# Editing a nanobody against the phosphatase SixA

The surface this nanobody covers is mostly helical and rich in alanine, bordered by a strand and loops that include the end of the chain. It belongs to the phosphohistidine phosphatase SixA from Acidimicrobiia.

Target sequence: MRDMAVHLIRHADAGRRGSWRGPDGERPLVDAGLAQAQALAVEPALARVRRILSSPLVRCVQTVQPLADTLGIVVEPNPALAEGADIEQSWALLESLAGEEEAVLCSHGDVIPPLLERLAHRGIPVAGPDGNVAKGSVWTVEAAPDGRLTTARLGFAP

Starting nanobody: QVQLQESGGGLVQPGGSLRLSCAASGRTSGIIALSWFRQAPGKEREFVAVANWAGSRTFYADSVQGRFTVSRDDAKNTVYLQMNSLKPEDTAVYYCAILRRVSSRGSDLYWGQGTQVTVSA

Predicted starting complex, target first:
Amino acid sequence: MRDMAVHLIRHADAGRRGSWRGPDGERPLVDAGLAQAQALAVEPALARVRRILSSPLVRCVQTVQPLADTLGIVVEPNPALAEGADIEQSWALLESLAGEEEAVLCSHGDVIPPLLERLAHRGIPVAGPDGNVAKGSVWTVEAAPDGRLTTARLGFAP
Amino acid sequence: QVQLQESGGGLVQPGGSLRLSCAASGRTSGIIALSWFRQAPGKEREFVAVANWAGSRTFYADSVQGRFTVSRDDAKNTVYLQMNSLKPEDTAVYYCAILRRVSSRGSDLYWGQGTQVTVSA
Repeated sequence: MRDMAVHLIRHADAGRRGSWRGPDGERPLVDAGLAQAQALAVEPALARVRRILSSPLVRCVQTVQPLADTLGIVVEPNPALAEGADIEQSWALLESLAGEEEAVLCSHGDVIPPLLERLAHRGIPVAGPDGNVAKGSVWTVEAAPDGRLTTARLGFAP
Repeated sequence: QVQLQESGGGLVQPGGSLRLSCAASGRTSGIIALSWFRQAPGKEREFVAVANWAGSRTFYADSVQGRFTVSRDDAKNTVYLQMNSLKPEDTAVYYCAILRRVSSRGSDLYWGQGTQVTVSA
């Protein structure tokens, strides 16, 4: 049995909050962010993903929708991935997927970095630029078949 | 830095075919993906197709799936959009765009000038 991966994705470029006139949860990706989402859709490292879970906010759903369409699966909204979510719930979600099926968790800059920090504090190697979780980046967390988290690394950054 | 030149547009009857080309020149290192977009008069620009730079995976908008195909000629550093079974609603200016990584923190999107495709009886 090979290790199974959970891919943590910070939503792609949605521009600046000050440039948007509507509710923030409806703020869409900008052109560069849409191009990042399209690049994710054709990234070979994500070709075996079986589930895509996302913050319900528009910019997160938009980041992973092209990938979902390429794979023929649906985006599953999950409040544990929303901006401002309780990080214990986000962590529990990650643990519940570890060792199960290859999955994507798409979320925000206040969720993805704390998850990576907790991995590091648990002694799990985290390979990538310290303190820098770029929009659109894919951080691949591997787990053994029994669910034990083994590594995390920056896997792709469109 | 990177320059994109589209060609191959024109006037065609419904049911016809065209092949668009997008030639990339200049600083082409770091290219992640190439996309095709289109913009009809009075409408927002919309996605048509994307390929990763290696050409191994592609994805198409529903409206063109099965009719349009992206291909790449490595020798010419050129990407093509083969458009078959063209319909009047395919009439638009077609743009190629390249997502190119410029640093570990980000990428830039580069656009071509556009080429007109007109599908009319």

All structures and binding outcomes here are computed, not measured. Residues are numbered sequentially along each chain, not by an antibody scheme. Each step edits the nanobody and is compared with the template, the best design so far.

## 1. What does S35M do in CDR1?

S35M is predicted to strengthen binding and enters the template. Serine's hydrogen bond to target Q38 gives way to methionine resting against target A35, while nanobody F59 loses touch with target P66. The longer, nonpolar side chain probably suits the exposed alanine.

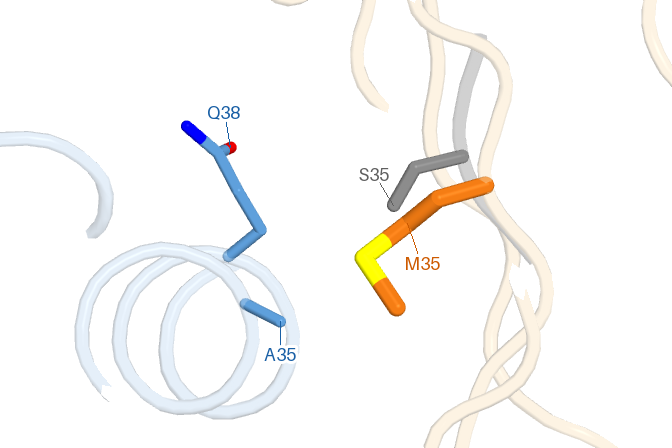
S35M beside target A35 and Q38, with the old side chain in gray, the new one in orange and target residues in blue. In every panel, a dashed line is a polar contact in that particular model; some don't hold up in repeat predictions, and the text doesn't count them.

## 2. How does R105L fare in CDR3?

R105L leaves predicted binding about the same, so the template stays. Arginine only grazes target N132 and A134 in this template, and leucine does likewise. The charge seems to matter little here.

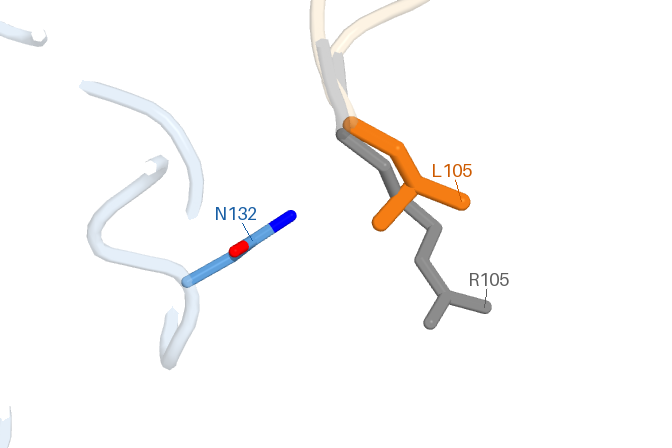
R105L near target N132.

## 3. What comes of R57Y/L99P/S107E?

This combination is predicted to weaken binding greatly and is dropped. In the template, CDR2's R57 lies against target V42 and P44. From CDR3, L99 meets target A35, Q36 and P158, and S107 hydrogen-bonds to the P158 backbone. The variant has no reliable pose, and no single edit can be blamed.

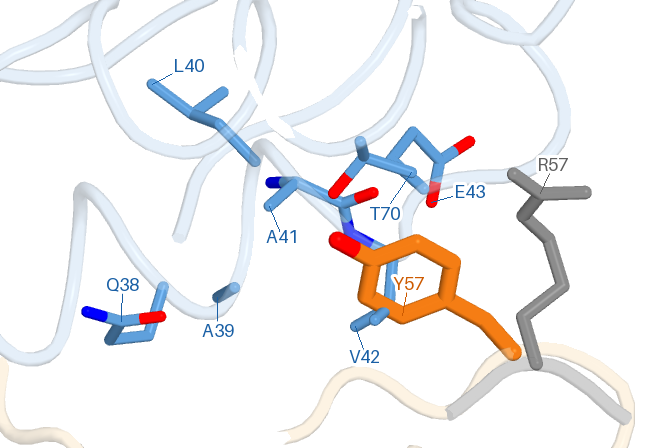
R57Y laid onto the template's pose, with target Q38 through E43 and T70.

## 4. What happens with L109G?

Predicted binding weakens sharply with this CDR3 edit, which is discarded. Leucine covers target D31, A32 and A35, whereas glycine makes no lasting contact. A new salt bridge from nanobody R45 to target D31 apparently cannot replace that nonpolar cover.

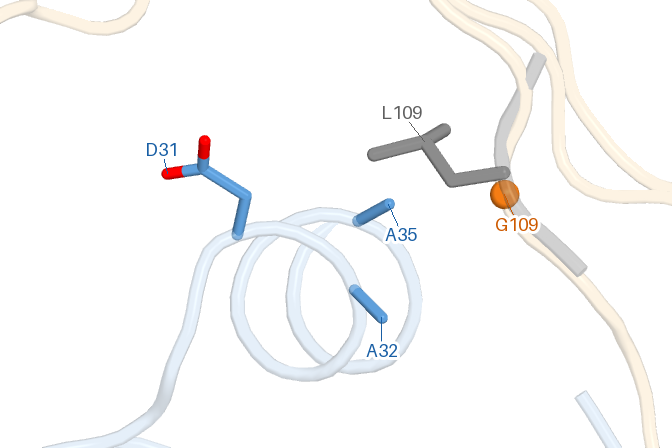
L109G beside target D31, A32 and A35.

## 5. How do R57K/F59K/R105L work together?

Together they are predicted to strengthen binding, and all three join the template. In CDR2, K57 keeps arginine's contacts with target V42 and P44. Position 59 leaves target D69 and T70, as lysine hydrogen-bonds to Q38 and lies along A41 and P66. In CDR3, L105 settles against target N132. This step alone cannot divide the credit.

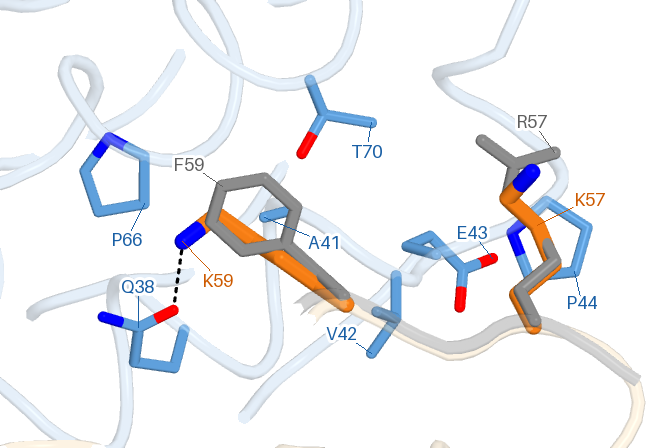
F59K and R57K among target Q38, A41, V42, P44, P66 and T70.

## 6. What follows from L99M?

L99M is predicted to weaken binding greatly and is left out. Methionine reaches the same target residues from CDR3 as leucine: A35, Q36 and P158. Nanobody F37 and S107 gain contacts, while L109 loses target D31. The contacts hardly explain so large a drop, though leucine's branched shape may fit better.

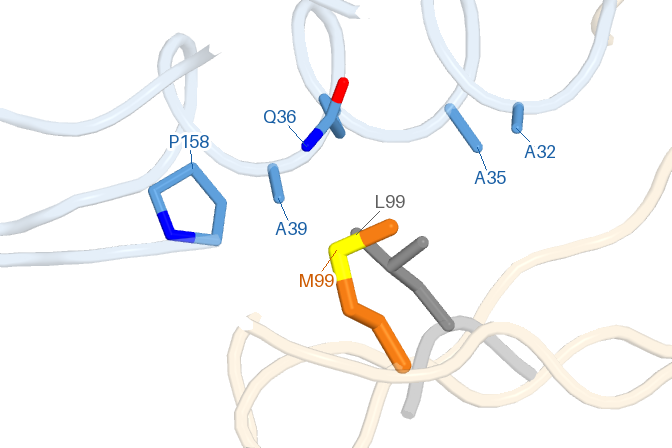
L99M among target A32, A35, Q36, A39 and P158.

## 7. What does A33V change?

Predicted binding is essentially unchanged, and the template keeps alanine. Either side chain at this CDR1 position touches target A39, so a little extra bulk appears tolerated but unrewarded.

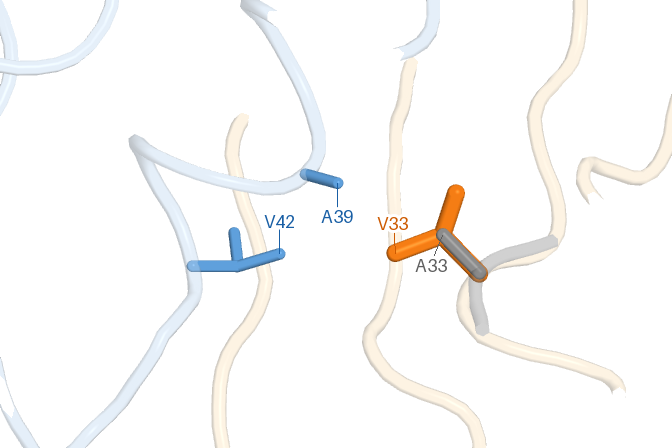
A33V near target A39 and V42.

## 8. Does S104A make a difference?

S104A has no appreciable effect on predicted binding and is not adopted. This CDR3 serine brushes target N132 and A134, and alanine brushes P129 and A134. At this edge of the interface, the hydroxyl seems dispensable.

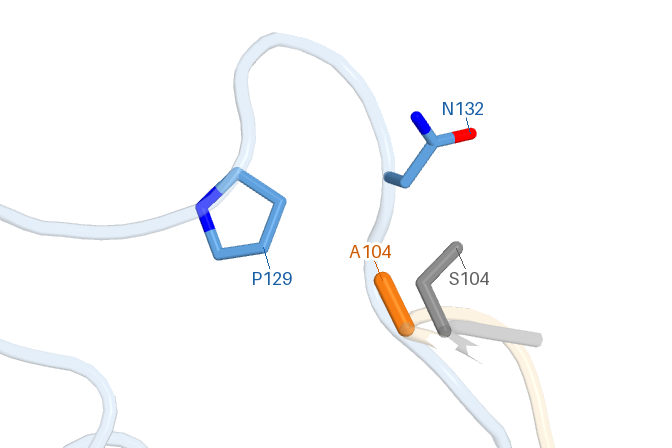
S104A near target P129 and N132.

## 9. What does K59F do in CDR2?

Restoring phenylalanine is predicted to weaken binding substantially, so lysine stays. The ring returns to target D69 and T70, giving up Q38, A41 and P66. This isolates one edit from step 5 and suggests that lysine offers a useful pairing: a hydrogen-bonding tip on a flexible, nonpolar stem.

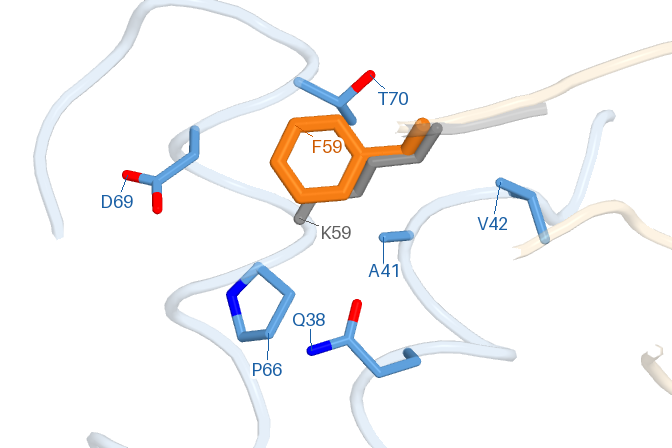
K59F among target Q38, A41, V42, P66, D69 and T70.

## 10. Where does A33M/V50H/K59Q lead?

The trio is predicted to weaken binding severely and is set aside. It alters CDR1's contact with target A39, CDR2's V50 against target Q38 and V42, and the lysine just tested. Larger side chains at 33 and 50 might crowd the helix, but without a dependable pose the cause stays open.

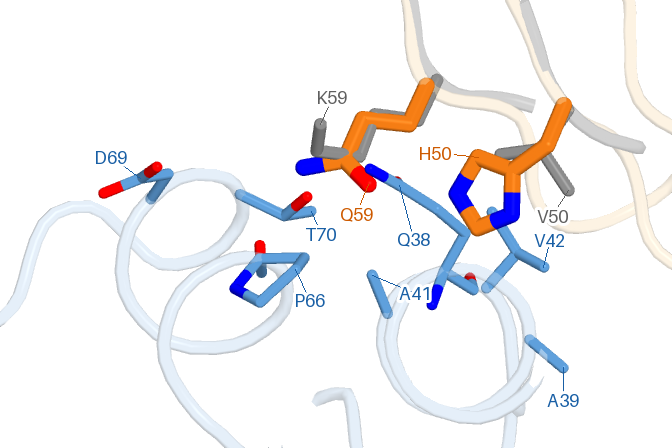
K59Q and V50H laid onto the template's pose, near target Q38, A41, V42 and P66.

## 11. How does G106D play out?

G106D is predicted to strengthen binding and is carried forward. Neither glycine nor aspartate at this CDR3 position holds a steady contact with the target. Nearby, however, nanobody R101 gains contact with target A157 and a hydrogen bond to the P158 backbone, and L105 reaches target A134. Replacing a flexible glycine may steady the loop.

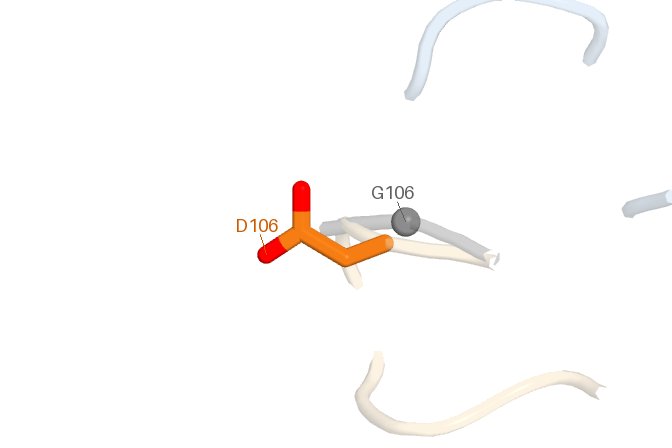
G106D, with no target residue close enough to be drawn.

## 12. What about L99N/R101Q/L105V?

These CDR3 edits are predicted to weaken binding markedly, and none is kept. N99 retains target P158 but loses A35 and Q36. Q101 lets go of target A157 and P158, and V105 trades target N132 and A134 for P129. Nanobody K59 and L109 also shed contacts, so the losses are too widespread to assign to one edit.

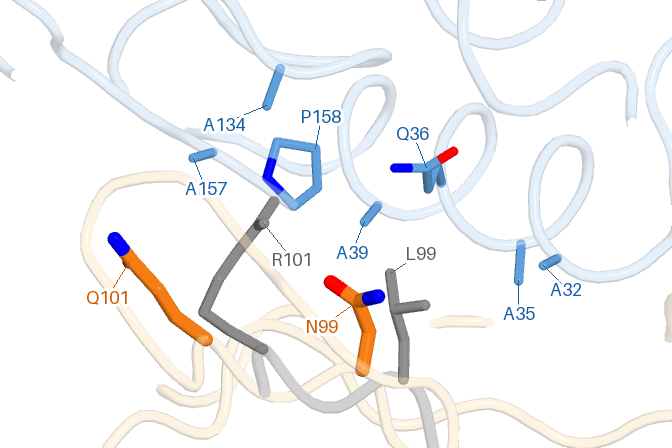
L99N and R101Q near target A35, Q36, A134, A157 and P158.

## 13. What results from M35Y/N52M/L109W?

Predicted binding weakens drastically, and the template stands. Large rings replace M35 in CDR1 and L109 in CDR3, both of which touch target A35. In CDR2, methionine cannot reproduce N52's side-chain hydrogen bond to the target's V42 backbone. Crowding or the missing bond could be responsible, but no trustworthy pose emerges.

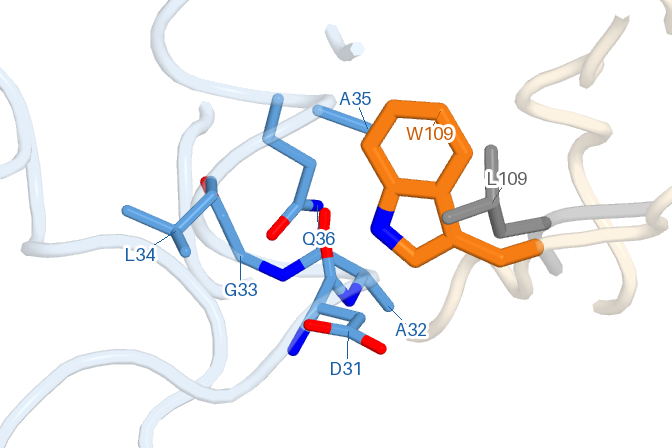
L109W laid onto the template's pose, with target D31 through Q36.

## 14. How does I32F affect binding?

This CDR1 edit is predicted to weaken binding greatly and is rejected. Phenylalanine keeps isoleucine's contacts with target F156 and P158 and adds A39. Yet nanobody N52 loses its hydrogen bond to target V42, L99 loses P158, and R101 no longer rests on A157. The ring may gain its contact by displacing the rest of the interface.

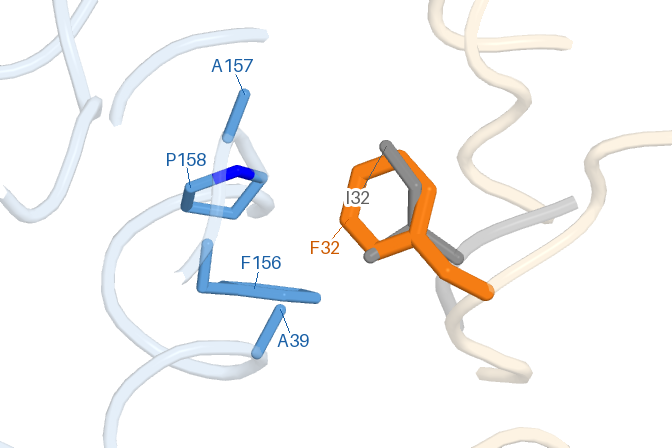
I32F among target A39, F156, A157 and P158.

## 15. What does R101Q do alone?

R101Q is predicted to weaken binding, so CDR3 keeps arginine, which hydrogen-bonds to the backbone of target A157 and P158. The shorter, neutral glutamine only skims A157. Nanobody L99, L105 and L109 lose target A35, A134 and D31 respectively, with L105 shifting to P129, suggesting that arginine anchors the loop.

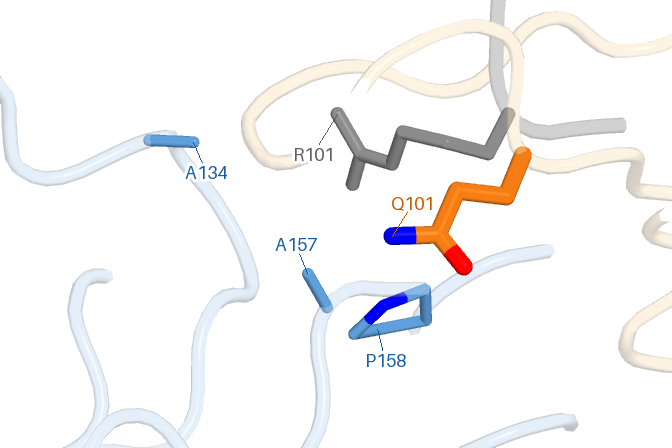
R101Q near target A134, A157 and P158.

## 16. What happens with M35S?

Returning to serine in CDR1 is predicted to weaken binding, and methionine remains. The contact with target A35 disappears, and serine's original hydrogen bond to Q38 does not come back. Nanobody N52 also loses its bond to target V42, although W111 picks up D31. The result agrees with step 1.

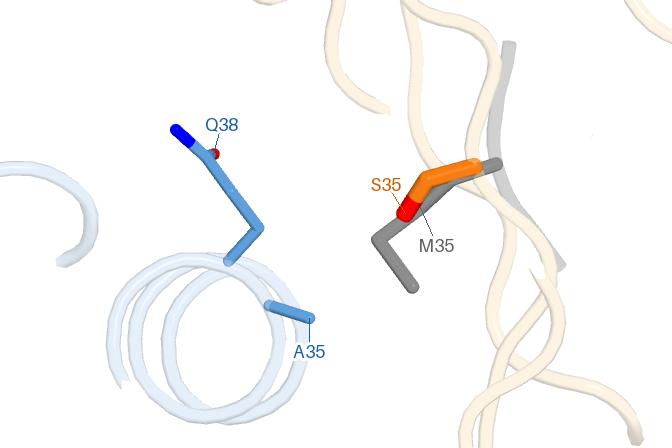
M35S beside target A35 and Q38.

## 17. How does L109H fare?

L109H is predicted to weaken binding considerably and is not retained. Histidine keeps target A32 and adds Q36 but loses D31 and A35. Nanobody R101 releases target A157 and K57 leaves P44, despite new contacts from L105, S107 and W111. A flat, polar ring, like glycine, seems a poor substitute for this CDR3 leucine.

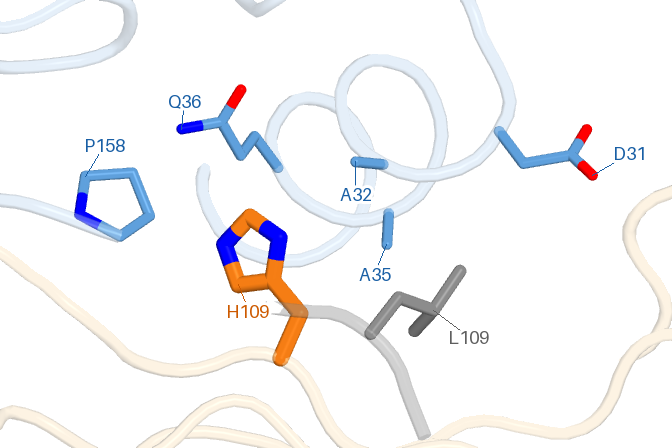
L109H among target D31, A32, A35, Q36 and P158.

## 18. What comes of R101I?

With R101I, predicted binding weakens steeply, and the template is unchanged. Isoleucine cannot make arginine's hydrogen bonds to target A157 and P158, and is left just brushing A157. As with glutamine, the CDR3 leucines lose target A35, A134 and D31. Both results suggest a need for long reach and a hydrogen-bond donor.

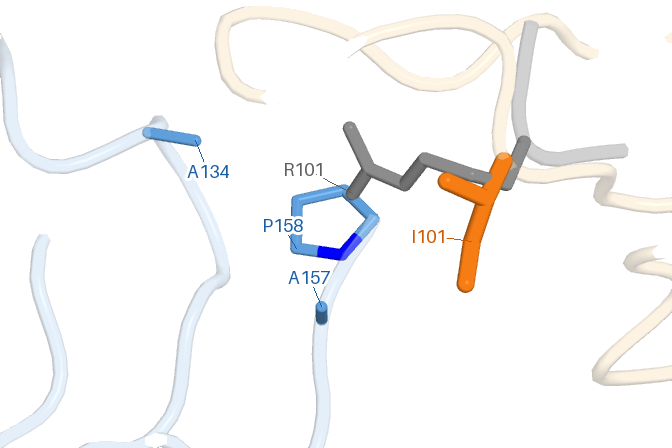
R101I near target A134, A157 and P158.

## What does this target want from a binder?

The best design carries S35M/R57K/F59K/R105L/G106D. It is predicted to bind much more strongly than the start, with a confidently modelled interface.

Final nanobody: QVQLQESGGGLVQPGGSLRLSCAASGRTSGIIALMWFRQAPGKEREFVAVANWAGSKTKYADSVQGRFTVSRDDAKNTVYLQMNSLKPEDTAVYYCAILRRVSSLDSDLYWGQGTQVTVSA

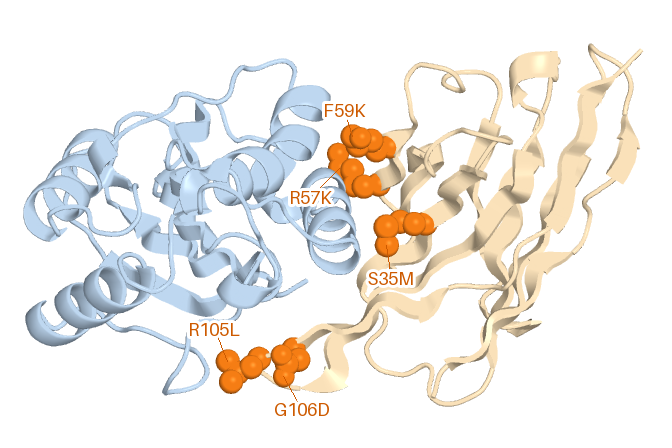
The final complex, with the target in pale blue, the nanobody in pale orange and side chains that differ from the start as orange spheres.

The predictions favor well-fitted nonpolar side chains over the target's helical alanines: nanobody M35, L99 and L109 all converge on target A35. Further along, lysine is favored at nanobody 59, where it hydrogen-bonds to target Q38. Nanobody V50, N52 and K57 surround target V42, though none was edited alone.

At the target's chain end, the predictions favor isoleucine at nanobody 32, against F156 and P158, and arginine at 101, bonding to the backbone. Aspartate at 106 appears to help indirectly. Nanobody positions 33, 104 and 105 tolerate the single edits tried.

They disfavor aromatic rings at nanobody 32 and 59, serine at 35, methionine at 99, shorter uncharged residues at 101, and glycine or histidine at 109. A new contact is no guarantee of progress, especially when established ones slip away elsewhere.